Biochemist: Our target is 3-dehydro-L-gulonate 2-dehydrogenase from Gammaproteobacteria, possibly just one domain of it, and the binder is a 70-residue minibinder. Here are the two sequences.
Target: MMDRAIELAADHGIGLVALRNANHWMCGGSYGWQAAEKGYIGICWTNSIAVMPPWGAKECRIGTNPLIVAIPSTPITMVDRANVMSMSMFSYGMLEVNRLAGRQLPVDGGFDDEGNLTKEPGVIEKNRRILPMGYWKGSGMSIVLDMIATLLSDGASVAEVTEDNSDEYGISQIFIAIEVDKLIDGPTRDAKLQRIMDYVTSAERADENQAIRLPGHEFTTLLAENRRNGITVDDSVWAKIQAL
Starting binder: VRLPVLDASEESGDGYSFTALVSIENENSPEGAKLLLTFYYPYGEDTTYIIVDKFDKDGKLLDEYLIEVN

Predicted starting complex, target first:
Amino acid sequence: MMDRAIELAADHGIGLVALRNANHWMCGGSYGWQAAEKGYIGICWTNSIAVMPPWGAKECRIGTNPLIVAIPSTPITMVDRANVMSMSMFSYGMLEVNRLAGRQLPVDGGFDDEGNLTKEPGVIEKNRRILPMGYWKGSGMSIVLDMIATLLSDGASVAEVTEDNSDEYGISQIFIAIEVDKLIDGPTRDAKLQRIMDYVTSAERADENQAIRLPGHEFTTLLAENRRNGITVDDSVWAKIQAL
Amino acid sequence: VRLPVLDASEESGDGYSFTALVSIENENSPEGAKLLLTFYYPYGEDTTYIIVDKFDKDGKLLDEYLIEVN
Repeated sequence: MMDRAIELAADHGIGLVALRNANHWMCGGSYGWQAAEKGYIGICWTNSIAVMPPWGAKECRIGTNPLIVAIPSTPITMVDRANVMSMSMFSYGMLEVNRLAGRQLPVDGGFDDEGNLTKEPGVIEKNRRILPMGYWKGSGMSIVLDMIATLLSDGASVAEVTEDNSDEYGISQIFIAIEVDKLIDGPTRDAKLQRIMDYVTSAERADENQAIRLPGHEFTTLLAENRRNGITVDDSVWAKIQAL
Repeated sequence: VRLPVLDASEESGDGYSFTALVSIENENSPEGAKLLLTFYYPYGEDTTYIIVDKFDKDGKLLDEYLIEVN
């Protein structure tokens, strides 16, 4: 799908492909990274089953609707590549990690049964009242992404997917590629991106021991390494895994 | 060892993850099992977490585990 968007972008400056009736969220970050590797801005998202309450509700009626934006910087800059939770403050995966470790979340991640904000991952996992990122802002983004995906694909919305089945079939997806070189030359692009990155990372740190990070820089480097060589697992850890 | 990447994700504000699928057969799983491994790298921590979802040969979830790696 992103390949077709890239072909259209090469011809026209921008390519948009809408996909309906998809079986599951494919490896969404690979589509963004694929476009950025070729020098394109890559944007994609999917809707999902309802797994998050909209702002002001206690019942799940919106998806997390993961949104990926990849920029052809060096290293590649990329945001929001979760398979499940992109418009929520935390992923359900992060809730699970903290619950299994016996820890609270570092900040509030949802609502308890009384409607109060809570840092307790197990409470949120059970009641499904996960907090949208930015509160009403993430809620609004989820809704609009669903609307765009549904309209442009003529496919199923979050509501329709949720009501039709529990297996998350028939979802709607958007893939966009933008050829930057049709607008500015490569050296100008690189200089602008470098200036933005330098300006952000040179800010005075709140914690001297915590570098200001750019989205995806560590991840895209490690992704390239792990795709080439596989995920390295120490022998002692591997032995524990094999004994399960 | 080196495990092929099944899937990869970055969760803005949280960290990033890679998944791999592994087959095992041992005293605890004499008929064999599949493990879905999620290697999670939270931002701001040195600890890596491995979430293990253990499935029987028919795909039924049997157990989940957490391994912390420093």
How does the starting design sit?

Structural biologist: Its first strand pairs with a target strand: the backbones of the binder's V1 and L3 hydrogen-bond to those of the target's V233 and I231, and both side chains lie against V233 and W238. Next door, the binder's Y16 and F18 cover the target's F219 and L222. The binder's Y40, I51 and L66 face a target helix running through M94, V97 and A101, and its N26 and N28 reach the backbone of the target's Q242 and A243. Keep in mind that the structures are computed, and so is every gain, loss or tie in affinity we discuss; nothing here is measured, and whether any version really binds is unknown.

Biochemist: Position 40 is on the binder's fourth strand. Would Y40W make the binder better?

Structural biologist: Probably not; the predicted affinity looks unchanged, so the starting design remains the parent sequence. Y40 rests against the target's M94 and V97, and W40 rests against the same two. One large aromatic ring replaces another, which probably explains the tie.

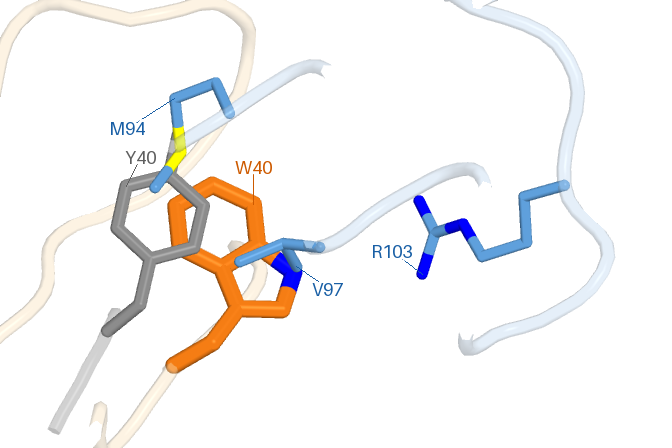
Close-up of Y40W near the target's M94, V97 and R103, with the old side chain gray, the new one orange and the target's residues blue. Here and below, any dashes link polar atoms that lie close in one sampled model; the text goes by what most predictions agree on, which may be fewer bonds.

Biochemist: Now four mutations together: L6I+S12D+D53R+K57L. If we make them, do we lose affinity?

Structural biologist: No, we are predicted to gain it, and this mutant becomes the parent sequence. D53, on the fifth strand, sits near the target's E96, negative beside negative; R53 forms a salt bridge with E96 instead. D12 only grazes the target's R213 and P215, and positions 6 and 57 have no steady target contact before or after. The binder's E64 does lose its salt bridge with the target's R99. Reversing the charge at 53 is a plausible source of the gain, but the four mutations aren't separated.

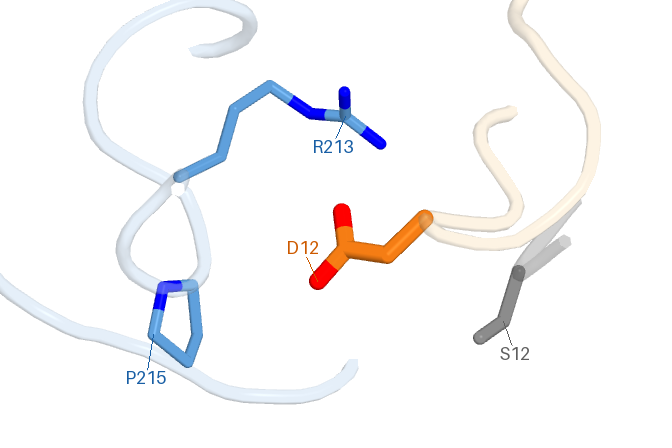
Close-up of S12D, with the old binder laid onto the new pose, near the target's R213 and P215.

Biochemist: Next to position 40 is a proline at 42. Can you tell me whether P42A improves or worsens binding to the target?

Structural biologist: It is predicted to worsen it, so P42 stays. The proline lies against the target's R103, while A42 has no steady target contact. Elsewhere, the binder's D14 and Y40 both lose hydrogen bonds to the target's N98. My inference is that alanine is simply too small to replace the proline's contact.

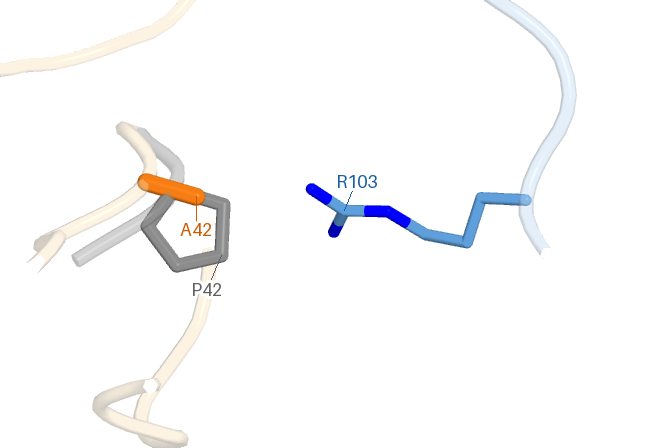
Close-up of P42A near the target's R103.

Biochemist: On the fifth strand, tell me whether the K54Q variant gains or loses affinity for the target.

Structural biologist: Neither; affinity is predicted to be unchanged, and the parent sequence keeps K54. The lysine side chain hydrogen-bonds to the backbone of the target's L244, whereas Q54 makes only marginal contact with that residue. The binder's L35 also loses its contact with the target's I241. Since the tie survives both losses, the lysine's hydrogen bond probably contributes little.

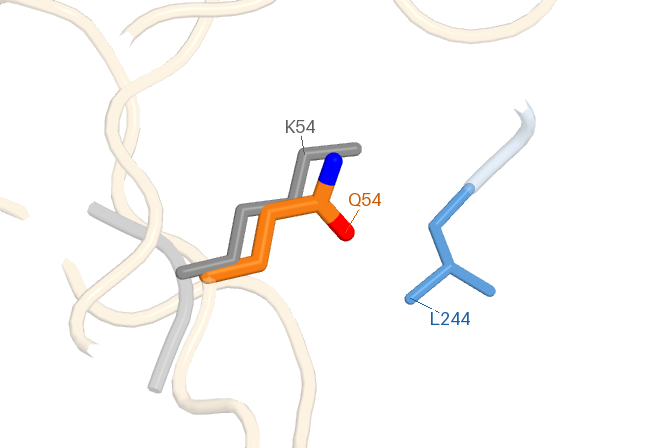
Close-up of K54Q near the target's L244.

Biochemist: Back to position 40. Compare the Y40F variant with the parent sequence: which binds the target more tightly?

Structural biologist: The Y40F variant, according to the prediction, and it becomes the new parent sequence. In the current parent, Y40 touches the target's V97, A101 and R103 and hydrogen-bonds to N98. F40 gives up that hydrogen bond and lies against M94, V97, N98 and R103. The binder's D14 gains a salt bridge with R103, while its Y49 loses a hydrogen bond to the same arginine. Perhaps this largely greasy spot favors a ring without a polar hydroxyl.

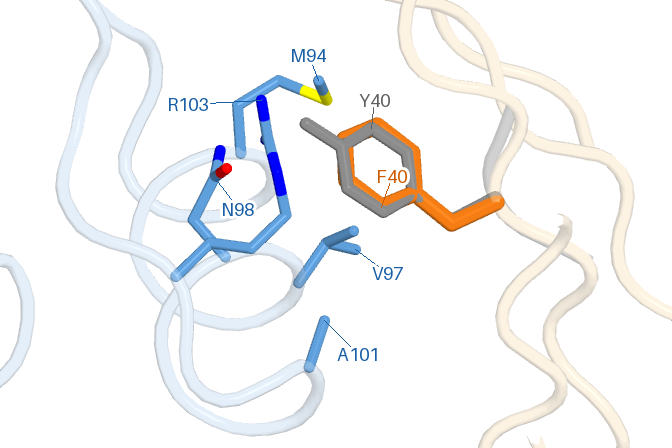
Close-up of Y40F near the target's M94, V97, N98, A101 and R103.

Biochemist: Would S9F+E45D+Y65F make the binder better?

Structural biologist: Probably not; it looks unchanged, and the parent sequence stands. S9, on the second strand, only brushes the target's M94 and F219, while F9 settles against M94 and V97. D45 keeps the salt bridge that E45 makes with the target's R103, and F65 keeps Y65's contact with L244. Meanwhile, the binder's F40 loses its contact with M94. The new ring's contact may be offset by that loss.

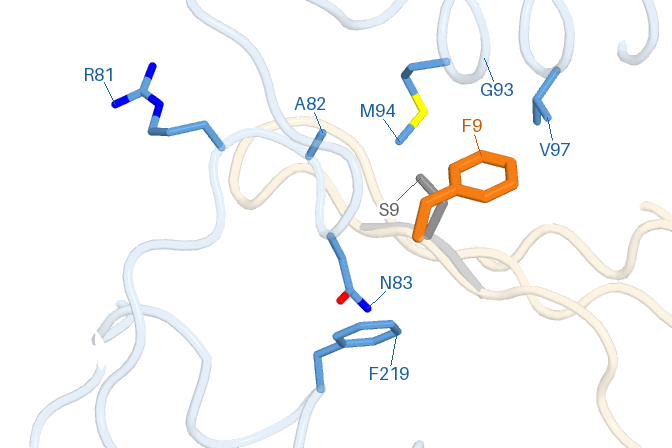
Close-up of S9F near the target's R81, A82, N83, G93, M94, V97 and F219.

Biochemist: If we make S9D+F40Y+P42V, do we lose affinity?

Structural biologist: Yes, predicted affinity falls a long way, and the parent sequence is kept. D9 hydrogen-bonds to the backbone of the target's N83 but sits close to D80, another negative charge. Y40 touches M94 and V97 but no longer N98 or R103, and V42 has only slight contact with M94 and R103. The binder's E11 and D14 also lose hydrogen bonds, to the target's S91 and N98. Like charges at position 9 probably don't help, but the blame can't be divided among the three mutations.

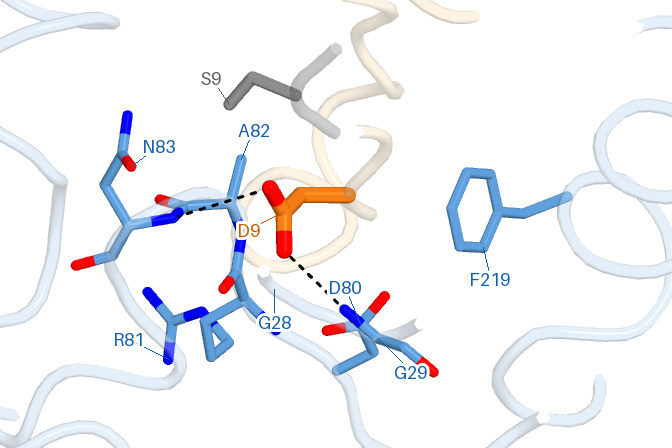
Close-up of S9D near the target's G28, G29, D80, R81, A82, N83 and F219.

Biochemist: Can you tell me whether L3H+F18M+N26I+S29P improves or worsens binding to the target?

Structural biologist: It worsens it, by a large predicted margin, so none of the four is carried forward. In the parent sequence, L3 pairs with the target's I231 and lies against V233 and W238; F18 fills a patch of F219, L222, L223, N226 and I231; N26 hydrogen-bonds to the backbone of Q242; and S29 just reaches L244. For the mutant, the model gives no pose reliable enough to read contacts from. We therefore can't say which mutation does the damage.

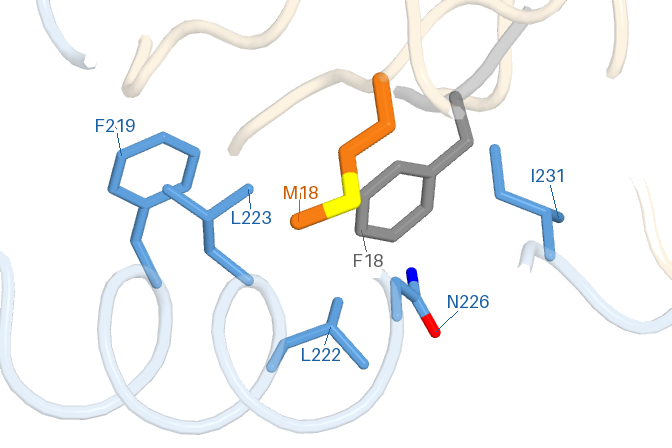
Close-up of F18M near the target's F219, L222, L223, N226 and I231.

Biochemist: Position 45 is in a loop. Tell me whether the E45P variant gains or loses affinity for the target.

Structural biologist: It loses affinity, and the predicted drop is large; E45 stays in the parent sequence. E45 forms a salt bridge with the target's R103, and P45 has no steady target contact. The whole pose shifts too, bringing the binder's E10 near the target's D80, a pair of like charges. Proline carries no charge to offer R103, which probably accounts for part of the loss.

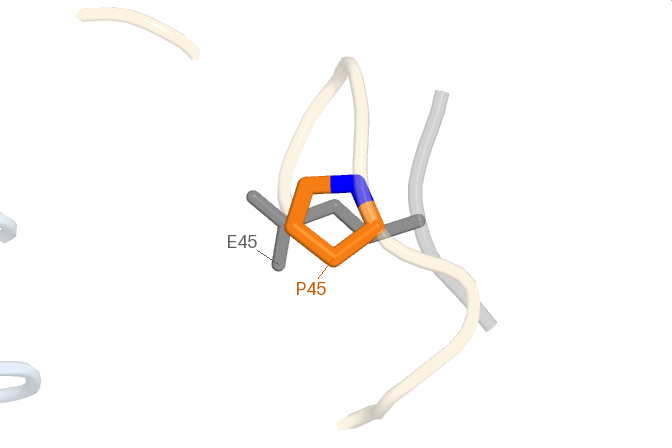
Close-up of E45P, with the old binder laid onto the new pose; no target residue is close enough to be drawn.

Biochemist: Compare the S9D+F40Y+P42D+G44F variant with the parent sequence: which binds the target more tightly?

Structural biologist: The parent sequence does, by prediction, though the deficit is smaller than for S9D+F40Y+P42V. D9 now forms a salt bridge with the target's R81 but still sits near D80. Y40 again touches only M94 and V97. D42 lies against M94 and loses the proline's contact with R103, while F44 gains contact with M94 and P106. The added ring evidently doesn't rescue the set, and no single mutation can be blamed. The parent sequence is unchanged.

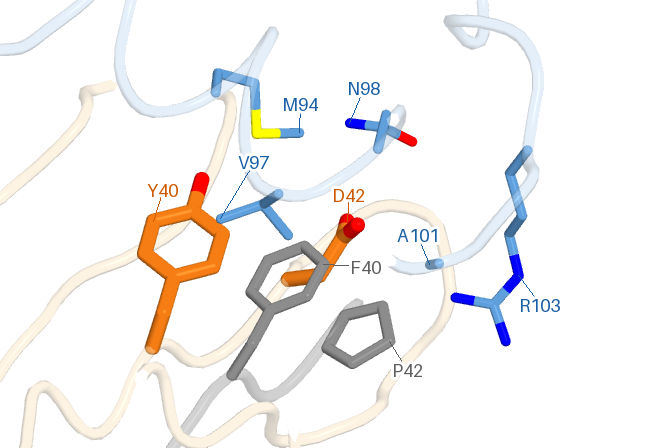
Close-up of F40Y+P42D near the target's M94, V97, N98, A101 and R103.

Biochemist: Would E45D, on its own, make the binder better?

Structural biologist: Probably not; it looks unchanged, so the parent sequence keeps E45. Both acids form a salt bridge with the target's R103. Around them, the binder's E10 and D12 gain salt bridges with the target's R81, and D14 loses its own with R103. The negative charge seems to matter more here than the side chain's length.

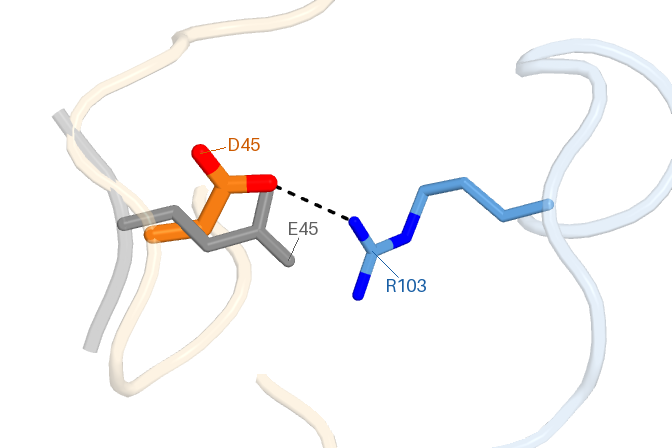
Close-up of E45D near the target's R103.

Biochemist: If we make S9F+S17T+E45D, do we lose affinity?

Structural biologist: No, we are predicted to gain it, and this mutant becomes the parent sequence. F9 this time lies against the target's R81 and N83. T17, on the third strand, touches V97, where S17 has no steady contact. D45 keeps the salt bridge with R103, although the binder's D14 and F40 both lose contact with that arginine. E45D alone is neutral, so the gain probably involves S9F, S17T or the two together. S9F+E45D+Y65F only ties, which hints at S17T, but that set also carries Y65F, so the question stays open.

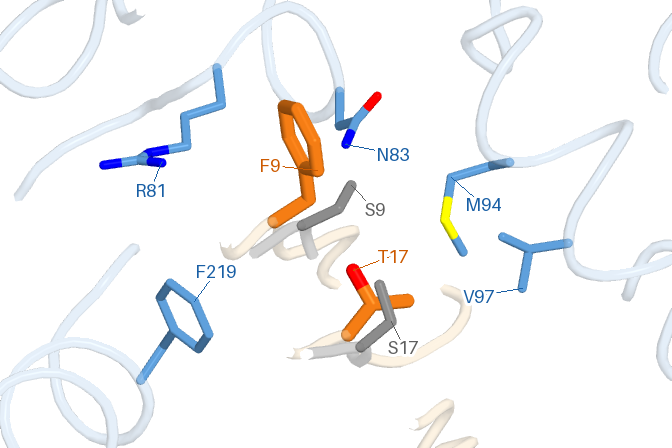
Close-up of S9F+S17T near the target's R81, N83, M94, V97 and F219.

Biochemist: N26 is in a loop. Can you tell me whether N26E improves or worsens binding to the target?

Structural biologist: It worsens it, with a large predicted loss, so N26 stays. The asparagine side chain hydrogen-bonds to the backbone of the target's Q242; E26 has no steady target contact. The binder's N28 also loses its hydrogen bond to the backbone of A243. New contacts from D14 and F40 to R103 don't make up for this. A longer, charged side chain is probably a poor substitute for the compact, neutral asparagine.

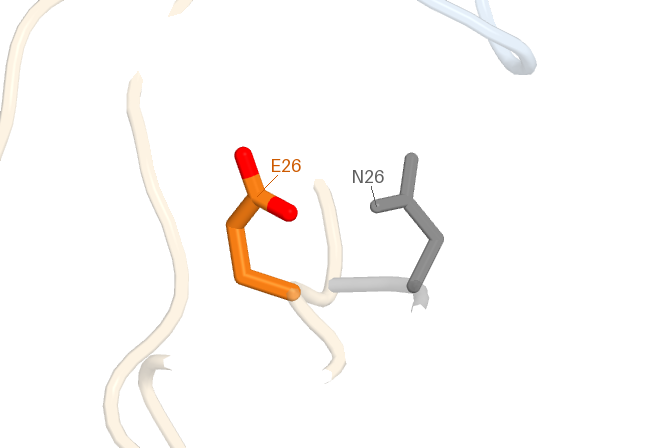
Close-up of N26E, with the old binder laid onto the new pose; no target residue is close enough to be drawn.

Biochemist: On the sixth strand, tell me whether the L66V variant gains or loses affinity for the target.

Structural biologist: Neither; affinity is predicted to be unchanged, and L66 remains in the parent sequence. L66 lies against the target's A101, while the shorter V66 makes only light contact with L100. Both are greasy, and this edge of the interface probably tolerates the lost bulk.

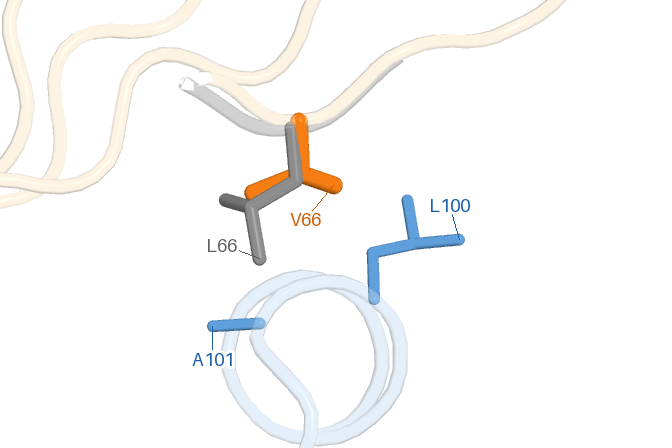
Close-up of L66V near the target's L100 and A101.

Biochemist: Compare the Y49E variant with the parent sequence: which binds the target more tightly?

Structural biologist: The parent sequence does, by a wide predicted margin, so Y49 stays. Y49 lies against the target's A101 and R103. E49 forms a salt bridge with R103 but loses the contact with A101. The binder's D12 also loses its salt bridge with R213, and D14 its hydrogen bond to N98. One new charge pair apparently can't replace the broad aromatic ring.

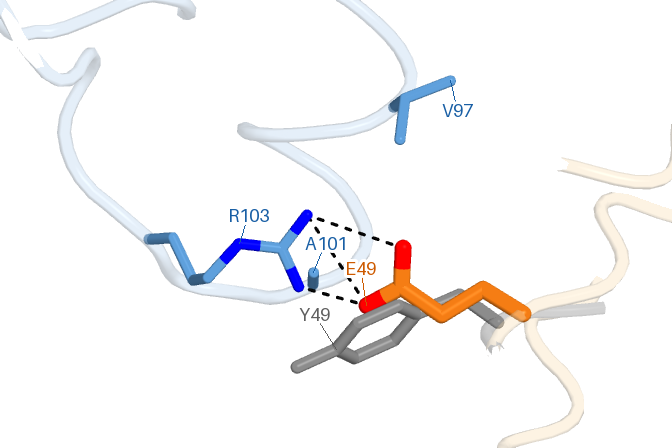
Close-up of Y49E near the target's V97, A101 and R103.

Biochemist: Would A8M+E10N+I24V+L35I make the binder better?

Structural biologist: Probably not; it looks far worse, and the parent sequence is retained. E10 forms a salt bridge with the target's R213 and touches F219, whereas N10 only skims A82. M8 has slight contact with M26 and R81, V24 lies against Q242, and I35 moves from I241 to L244. The binder's D12 and Y43 lose their polar links to R213 as well. Asparagine has no charge to pair with R213, a likely part of the problem, but the four mutations aren't tested apart.

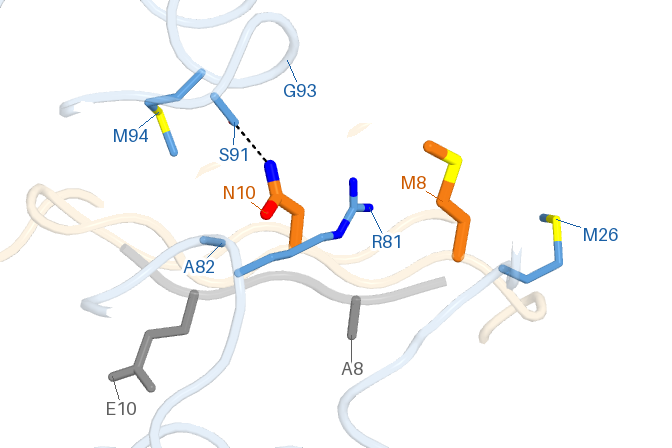
Close-up of A8M+E10N, with the old binder laid onto the new pose, near the target's M26, R81, A82, S91, G93 and M94.

Biochemist: On the first strand, if we make L3Y, do we lose affinity?

Structural biologist: Yes, predicted affinity falls sharply, so L3 stays. The contacts at position 3 don't explain it: Y3 keeps the backbone pairing with the target's I231 and still lies against V233 and W238. The changes are nearby, where V1 loses contact with V233, and E10 and D12 lose their salt bridges with R213. The bulkier side chain may disturb its surroundings, but that is only an inference.

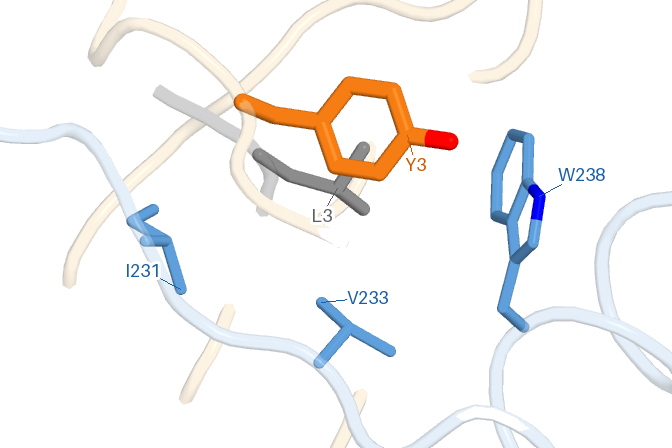
Close-up of L3Y near the target's I231, V233 and W238.

Biochemist: Which sequence do we end with?

Structural biologist: The S9F+S17T+E45D mutant, which also carries L6I, S12D, Y40F, D53R and K57L. It is predicted to bind far better than the starting design.
Final binder: VRLPVIDAFEEDGDGYTFTALVSIENENSPEGAKLLLTFFYPYGDDTTYIIVRKFDLDGKLLDEYLIEVN

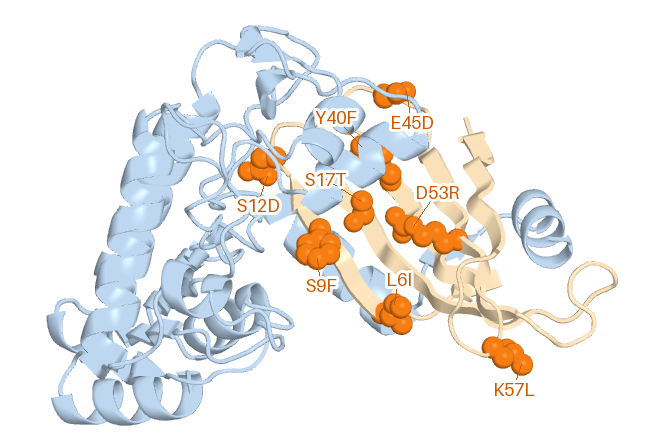
The whole final complex, with the target pale blue, the binder pale orange and the side chains that differ from the start shown as orange spheres.

Biochemist: So what does this target want from a binder?

Structural biologist: The predictions favor a first strand that pairs with the target's I231 and V233, with leucine at position 3; tyrosine there costs a lot. Against the helix around M94 and V97, they favor an aromatic ring at position 40, with phenylalanine ahead of tyrosine, and tryptophan only matching tyrosine in the starting design. Around the target's R103, keep proline at 42, tyrosine at 49 and an acid at 45, where aspartate and glutamate look equivalent and proline does badly. At 26, keep asparagine for the backbone of Q242.

Biochemist: And where should we be less sure?

Structural biologist: Arginine at 53, facing the target's E96, and an acid at 10, facing R213, make sense by charge, but both were changed only in groups. The same goes for phenylalanine at 18 on its greasy patch. Phenylalanine at 9 appears in one tie and one gain, threonine at 17 only in that gain, and aspartate at 9, close to D80, only in losing sets. Positions 54 and 66 look forgiving, at least for glutamine and valine. Above all, avoid trading a well-placed ring for a charge, or a charge that pairs with the target for a neutral side chain.